# Substitutions in a minibinder against a Hint domain-containing protein

The target was a Hint domain-containing protein from Pseudomonadota.

Target sequence: MMIESLLSVETGLAAVEATAEAGLTVGTTVLTLEGDLPVQFLAPGDHVVTRSGAKILKSIKVSVMRDAGMIRVNASALGHDRPEADCFLAPGQKIMLRDWRARALYGQDVAMIEAQRLCDGDYIRFETVSEIRLFTLAFDGDEIIYANGMELHCAGAPVTA

Starting binder sequence: MGFFSSMSPEELQELRENYTAEEMLELIIEQGATTLEEALELLEEFWDASSGIFFSKINPSAEELADAHKLDSELYKLIKKYFSQ

A model of the two together, with the target as the first chain:
Amino acid sequence: MMIESLLSVETGLAAVEATAEAGLTVGTTVLTLEGDLPVQFLAPGDHVVTRSGAKILKSIKVSVMRDAGMIRVNASALGHDRPEADCFLAPGQKIMLRDWRARALYGQDVAMIEAQRLCDGDYIRFETVSEIRLFTLAFDGDEIIYANGMELHCAGAPVTA
Amino acid sequence: MGFFSSMSPEELQELRENYTAEEMLELIIEQGATTLEEALELLEEFWDASSGIFFSKINPSAEELADAHKLDSELYKLIKKYFSQ
């Protein structure tokens, strides 16, 4: 009982730190069957390359956030040309890691972690941006896409009622 | 400064609100694009110059955001089609 009450409070705190839906920022290039395509030009029906093969993009939601806390990732912070240029990720964006971090931190060859958990205060850091656009991609199921050279998780679309 | 980058906010707003993707393709061709790479450079310039006008409005609706995105994606596809044939 008391543990569940504390976990409820902790769940609330965890919700505060990672409640934003994941999304890609303007200029993020996404690997498709037609090659790399900036996310602002991606449309439903496009064939996106994922770890499980080419998948049809079911929907794309555009959001605008103001005074948004984001994760700034310097070029190559996650490996050579990953990302190719400085970029922003939503704090809750999950990234598949195959480098030393997966082994050192999680004892695994591959680990999935939210961008905000990767902050080092230098190459990967929190930054408040006055305005930012997010593009949230949805597929029939959970997929891992290749964006800016990173492997990023996209949650599956909700089942329509 | 490029063609779209030198436009006033009012001119860019007119393009985003009143031009179809087909009309925008015609404009890009009129500006001298003869290759896919040249047309994509103009597309990116148009996007860079104009998209903030639409997305900086206070509280744009989800429909307004989707419509603005639709122009961008449709124009990209028309450019790819036109210069890949």

All structures and binding effects described here were computed, and none was measured.

## Helix 4 and the surface around target Phe41

S73V was flagged for a predicted loss of affinity relative to the starting design. Ser73, in the binder's helix 4, had rested against target Phe41, and the variant had no reliable bound pose. Valine branches close to the backbone and may have crowded that ring. The starting sequence remained the working design.

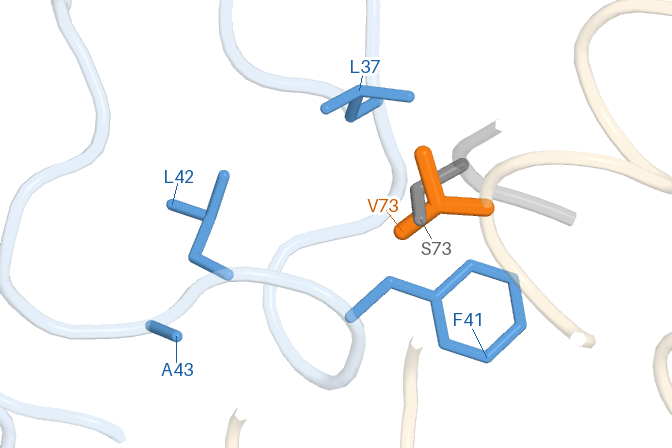
S73V beside target Leu37, Phe41, Leu42 and Ala43, with the old side chain gray, the new one orange and target residues blue. Dashes in these pictures mark polar contacts in a single prediction; the discussion ignores those that don't recur across predictions.

After H69F and D72I, the binder was predicted to lose much of its affinity. Binder His69 had hydrogen-bonded to the backbone of target Gln40 and Leu42 while nestling among Gln40, Ile60, Val62 and Phe135. Binder Asp72 had touched target Phe41. Phenylalanine cannot make those hydrogen bonds, a plausible cost, but the pose was uncertain and the two effects inseparable. Neither substitution was kept.

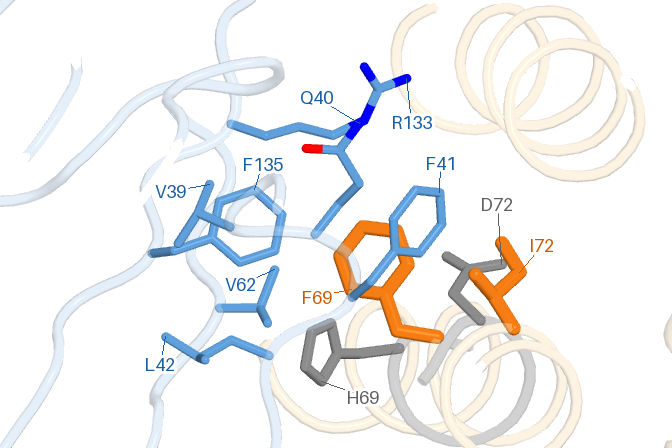
H69F and D72I laid onto the earlier pose, near target Gln40, Phe41, Leu42 and Phe135.

## The periphery of the interface

Computation for Y19N with A62D gave tighter binding. Binder loop position 19 had no steady target contact before or after, while Asp62 in helix 4 newly grazed target Lys61, possibly helped by their opposite charges. Target Arg133 lost its contact with binder Phe55 but gained packing from Trp47 and Phe54 and a hydrogen bond from Ser51. Neither substitution could be credited alone, and both entered the working design.

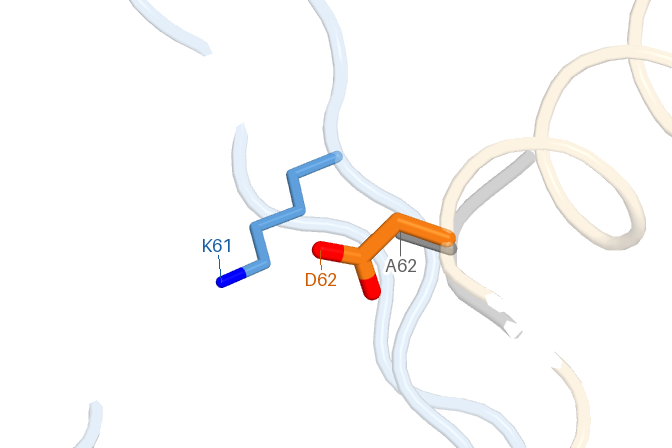
A62D shown with target Lys61.

## Contacts along helices 3 and 4

Y76L in the binder greatly weakened modelled binding and was dropped. Tyr76 in helix 4 had lain against target Leu37 and Phe41, and the variant could not be placed with confidence. Leucine is hydrophobic too, so this patch may need the reach and flat face of a ring.

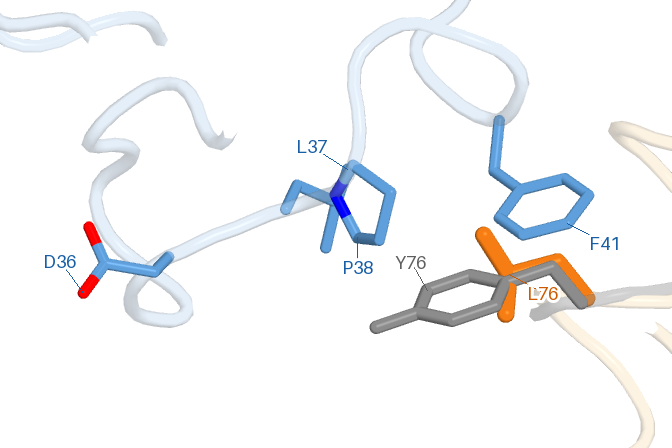
Y76L laid onto the earlier pose, near target Leu37, Pro38 and Phe41.

For F55Y with H69E, binding was expected to fall sharply. Binder Phe55, in helix 3, had contacted target Val64 and Glu131, and tyrosine added a hydroxyl to its ring. Glutamate removed the His69 ring that bonded to the target backbone and brought a charge toward hydrophobic neighbours. Either could have contributed, no dependable pose emerged, and both were discarded.

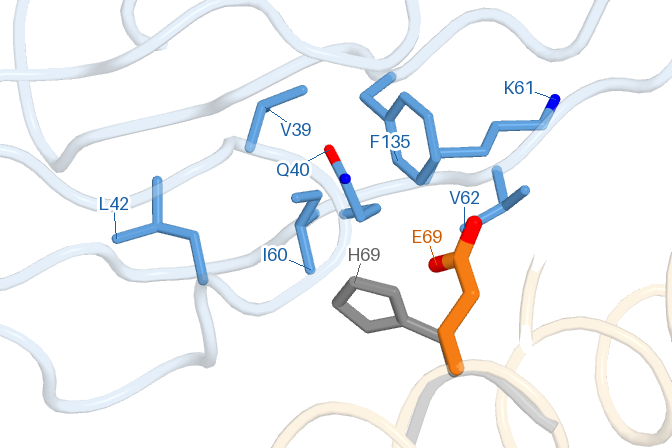
H69E from the F55Y variant, laid onto the earlier pose near target Gln40, Leu42, Ile60 and Val62.

F54Y with H69E drew a flag for a large predicted affinity loss. Binder Phe54 had leaned on target Arg133, and the variant's own contacts were unresolved. Two poor variants now shared H69E, which cast suspicion on it without isolating it. The working design stood.

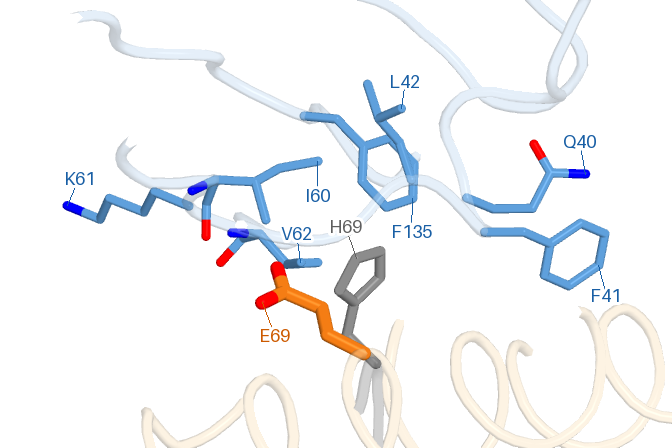
H69E from the F54Y variant, laid onto the earlier pose near target Gln40, Phe41, Leu42 and Phe135.

After Y76F and K77L, predicted affinity lay far below that of the working design. The first removed the hydroxyl from the binder ring beside target Leu37 and Phe41. The second removed the positive charge that had formed a salt bridge with target Asp46. With no trustworthy pose, this variant could not show which mattered more, and the pair was set aside.

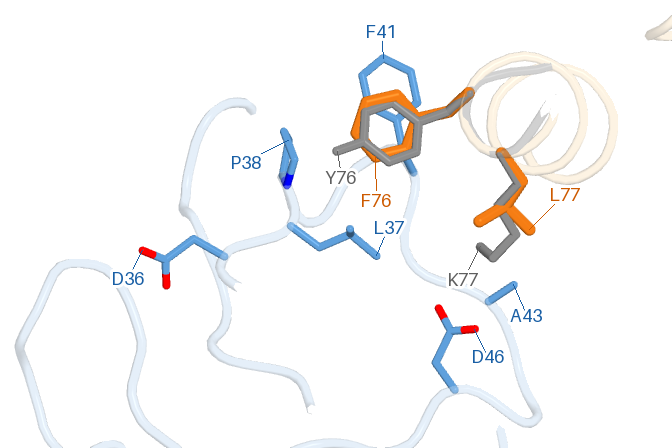
Y76F and K77L laid onto the earlier pose, near target Leu37, Phe41 and Asp46.

Much weaker binding was computed for D72G with S73T. Both original binder residues had touched target Phe41, and no convincing complex replaced that arrangement. Glycine removes a side chain and tends to loosen helices, while threonine branches as valine does, so either might have disturbed the seating of helix 4. Neither was retained.

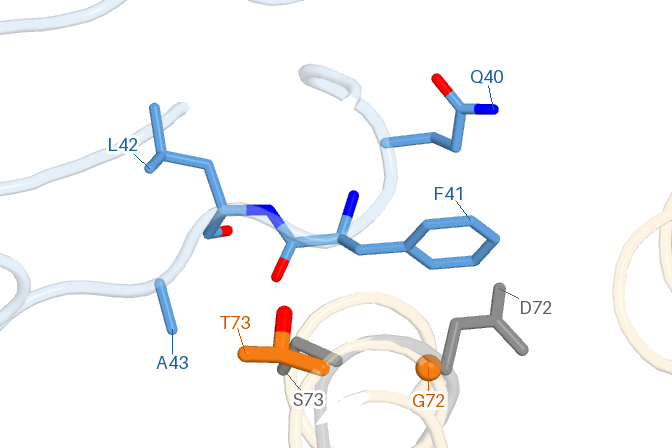
D72G and S73T laid onto the earlier pose, near target Gln40, Phe41 and Leu42.

F54A and D72L together severely weakened predicted binding and were rejected. Alanine removed the binder ring that had met target Arg133, and leucine replaced the aspartate beside target Phe41. The pose was uncertain. Neither variant with a hydrophobic residue at binder position 72 had helped, although each carried a second substitution.

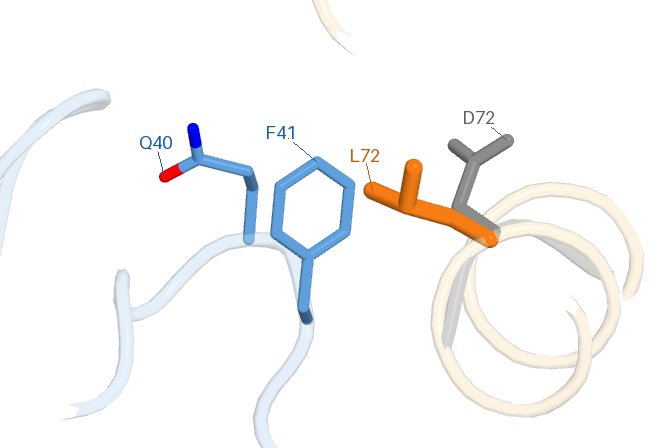
D72L laid onto the earlier pose, beside target Gln40 and Phe41.

## The target strand around Val62 and Val64

For L65F, binding was expected to drop steeply. Leu65 in the binder's helix 4 had fitted against target Val62, Ser63 and Val64, whereas the variant found no reliable placement. A rigid ring may have matched this strand less well than a branched aliphatic side chain. Leucine stayed.

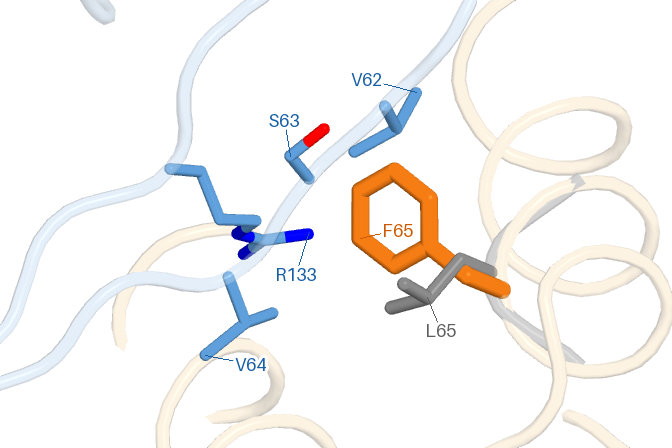
L65F laid onto the earlier pose, near target Val62, Ser63 and Val64.

The flag on L65W was a predicted affinity loss. Binder Trp65 touched only Val62 of leucine's three target partners. Binder Phe55 gained contacts with target Val62 and Arg133, and binder His69 with target Ala43, but Arg133 lost its packing with binder Trp47 and Phe54 and its hydrogen bond from Ser51. Since the larger ring cost less than phenylalanine had, size alone could not explain the results. Leucine was again retained.

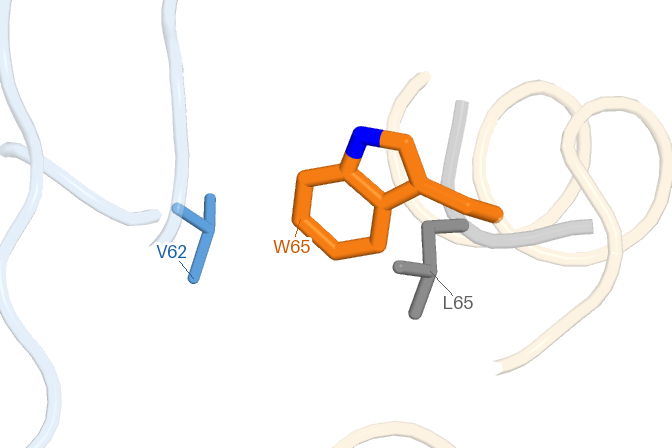
L65W beside target Val62, with the old binder laid onto the new pose.

After F55D and Y76R, the binder showed a large computed loss of affinity. Two of its rings became charged side chains: Phe55 had met target Val64 and Glu131, and Tyr76 had covered target Leu37 and Phe41. Lost hydrophobic packing and repulsion from Glu131 were both plausible, though no firm pose was available to check them. The working design was unchanged.

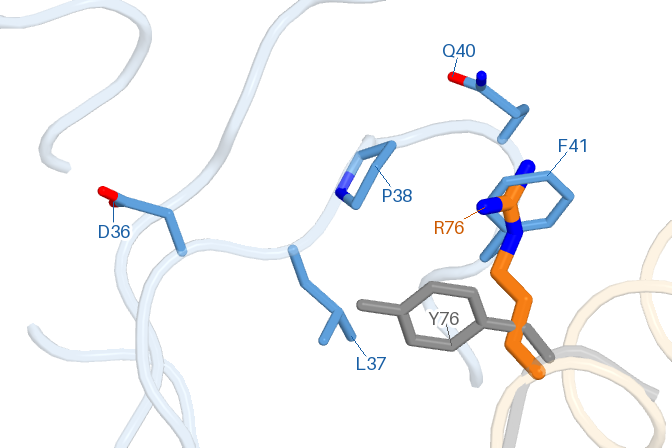
Y76R laid onto the earlier pose, near target Leu37, Pro38 and Phe41.

## Helix 1 and the loop near target Arg66

Computation for P9L with I58E gave much tighter binding. Binder position 9, in helix 1, made no steady target contact in either form, and loop position 58 only brushed target Arg66 before and after. Binder Pro60 gained packing against target Val64. Replacing proline may have steadied helix 1, and glutamate may have suited the nearby arginine, but the contacts did not explain so large a gain. Both substitutions joined the working design.

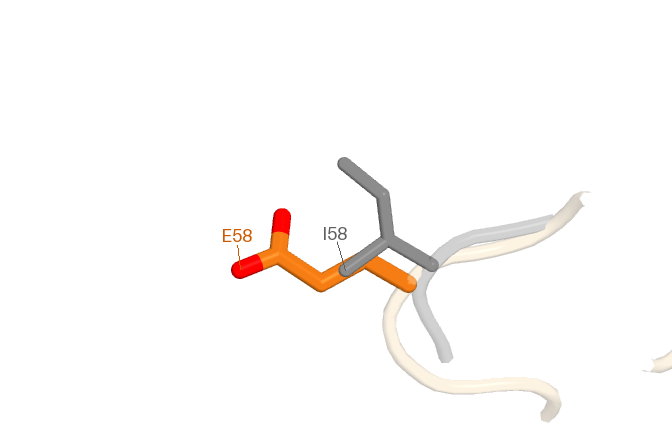
I58E, with no target residue close enough to be drawn.

## The binding faces of helices 3 and 4

F55N and L65A in the binder greatly weakened modelled binding. By now binder Phe55 lay against target Val64, Glu131 and Ile132, with a backbone hydrogen bond to Arg66, and binder Leu65 met target Val62 and Val64. Shrinking both side chains probably stripped hydrophobic cover from these strands. The variant had no dependable pose and was dropped.

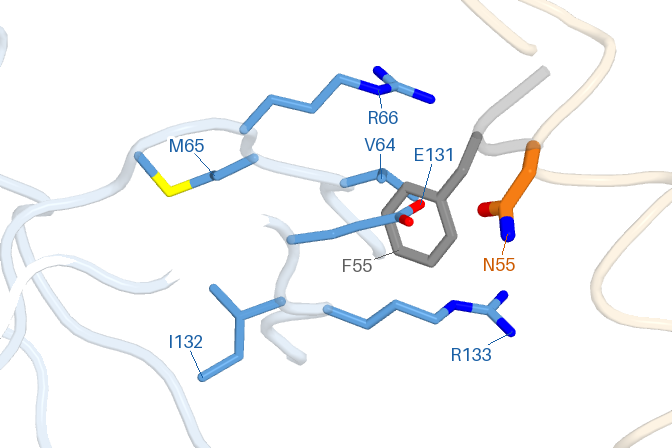
F55N with target Val64, Arg66, Glu131 and Ile132.

For S51V with H69W, binding was expected to fall heavily. Valine lacked the hydroxyl of binder Ser51, which had hydrogen-bonded to target Arg133. Tryptophan was probably unable to reproduce the geometry of binder His69 against the backbone of target Gln40 and Leu42. The complex was unresolved, and neither substitution was kept.

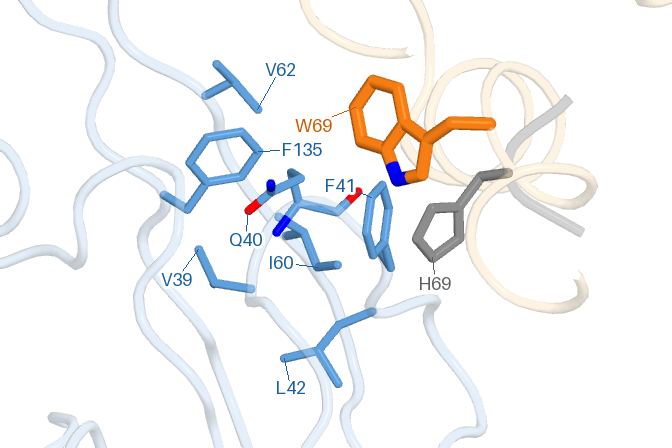
H69W with target Gln40, Leu42, Ile60, Val62 and Phe135.

Y76F alone was flagged for a predicted affinity gain and was adopted. Binder Phe76 touched target Leu37, Pro38 and Phe41, just as tyrosine had, so the contacts did not explain the gain. This nonpolar patch may simply prefer a ring without a hydroxyl. The result also pointed to K77L as the likely liability in the earlier pair, although the working design had changed in between.

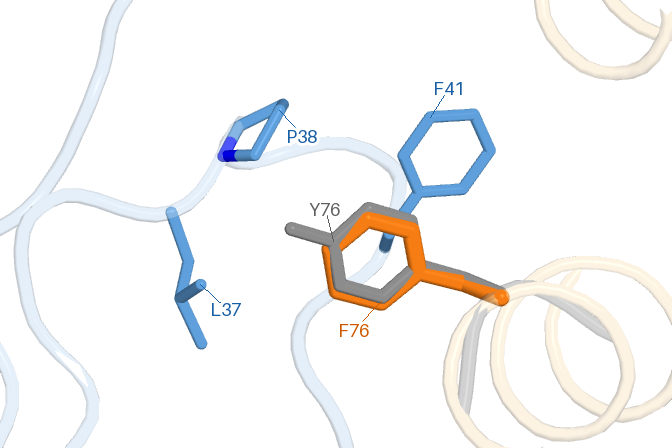
Y76F with target Leu37, Pro38 and Phe41.

## The whole interface

The best design carried P9L, Y19N, I58E, A62D and Y76F. It had a confidently modelled interface and was predicted to bind far better than the start.

Final binder sequence: MGFFSSMSLEELQELRENNTAEEMLELIIEQGATTLEEALELLEEFWDASSGIFFSKENPSDEELADAHKLDSELFKLIKKYFSQ

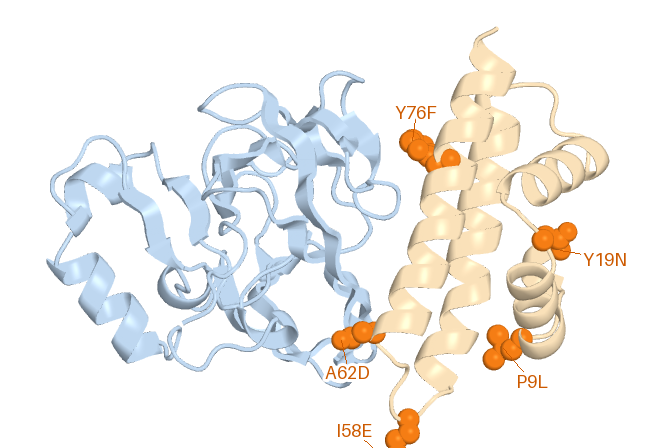
The final complex, with the target pale blue, the binder pale orange and side chains that differ from the start as orange spheres.

The predictions favored a binder that surrounds target Phe41, here using Leu43, Glu44, Trp47, Asp72, Ser73 and Phe76. Binder position 76 did best with an aromatic ring, phenylalanine ahead of tyrosine, and position 73 with a small serine. Histidine at 69 combined packing with hydrogen bonds to the target backbone, and every variant replacing it fared far worse, although none changed it alone. A positive charge at binder position 77 appeared to suit target Asp46.

Along the target strands, the predictions favored binder Leu65 against Val62 and Val64, and Phe55 against Val64, Glu131 and Ile132. Binder Trp47, Ser51 and Phe54 supplied rings and hydrogen bonds around target Arg133. Acidic binder residues near target Lys61 and Arg66 accompanied gains, each alongside a substitution away from the interface. The predictions argued against aromatic rings at binder position 65, branching at 73, and trading the interface rings for small or charged side chains.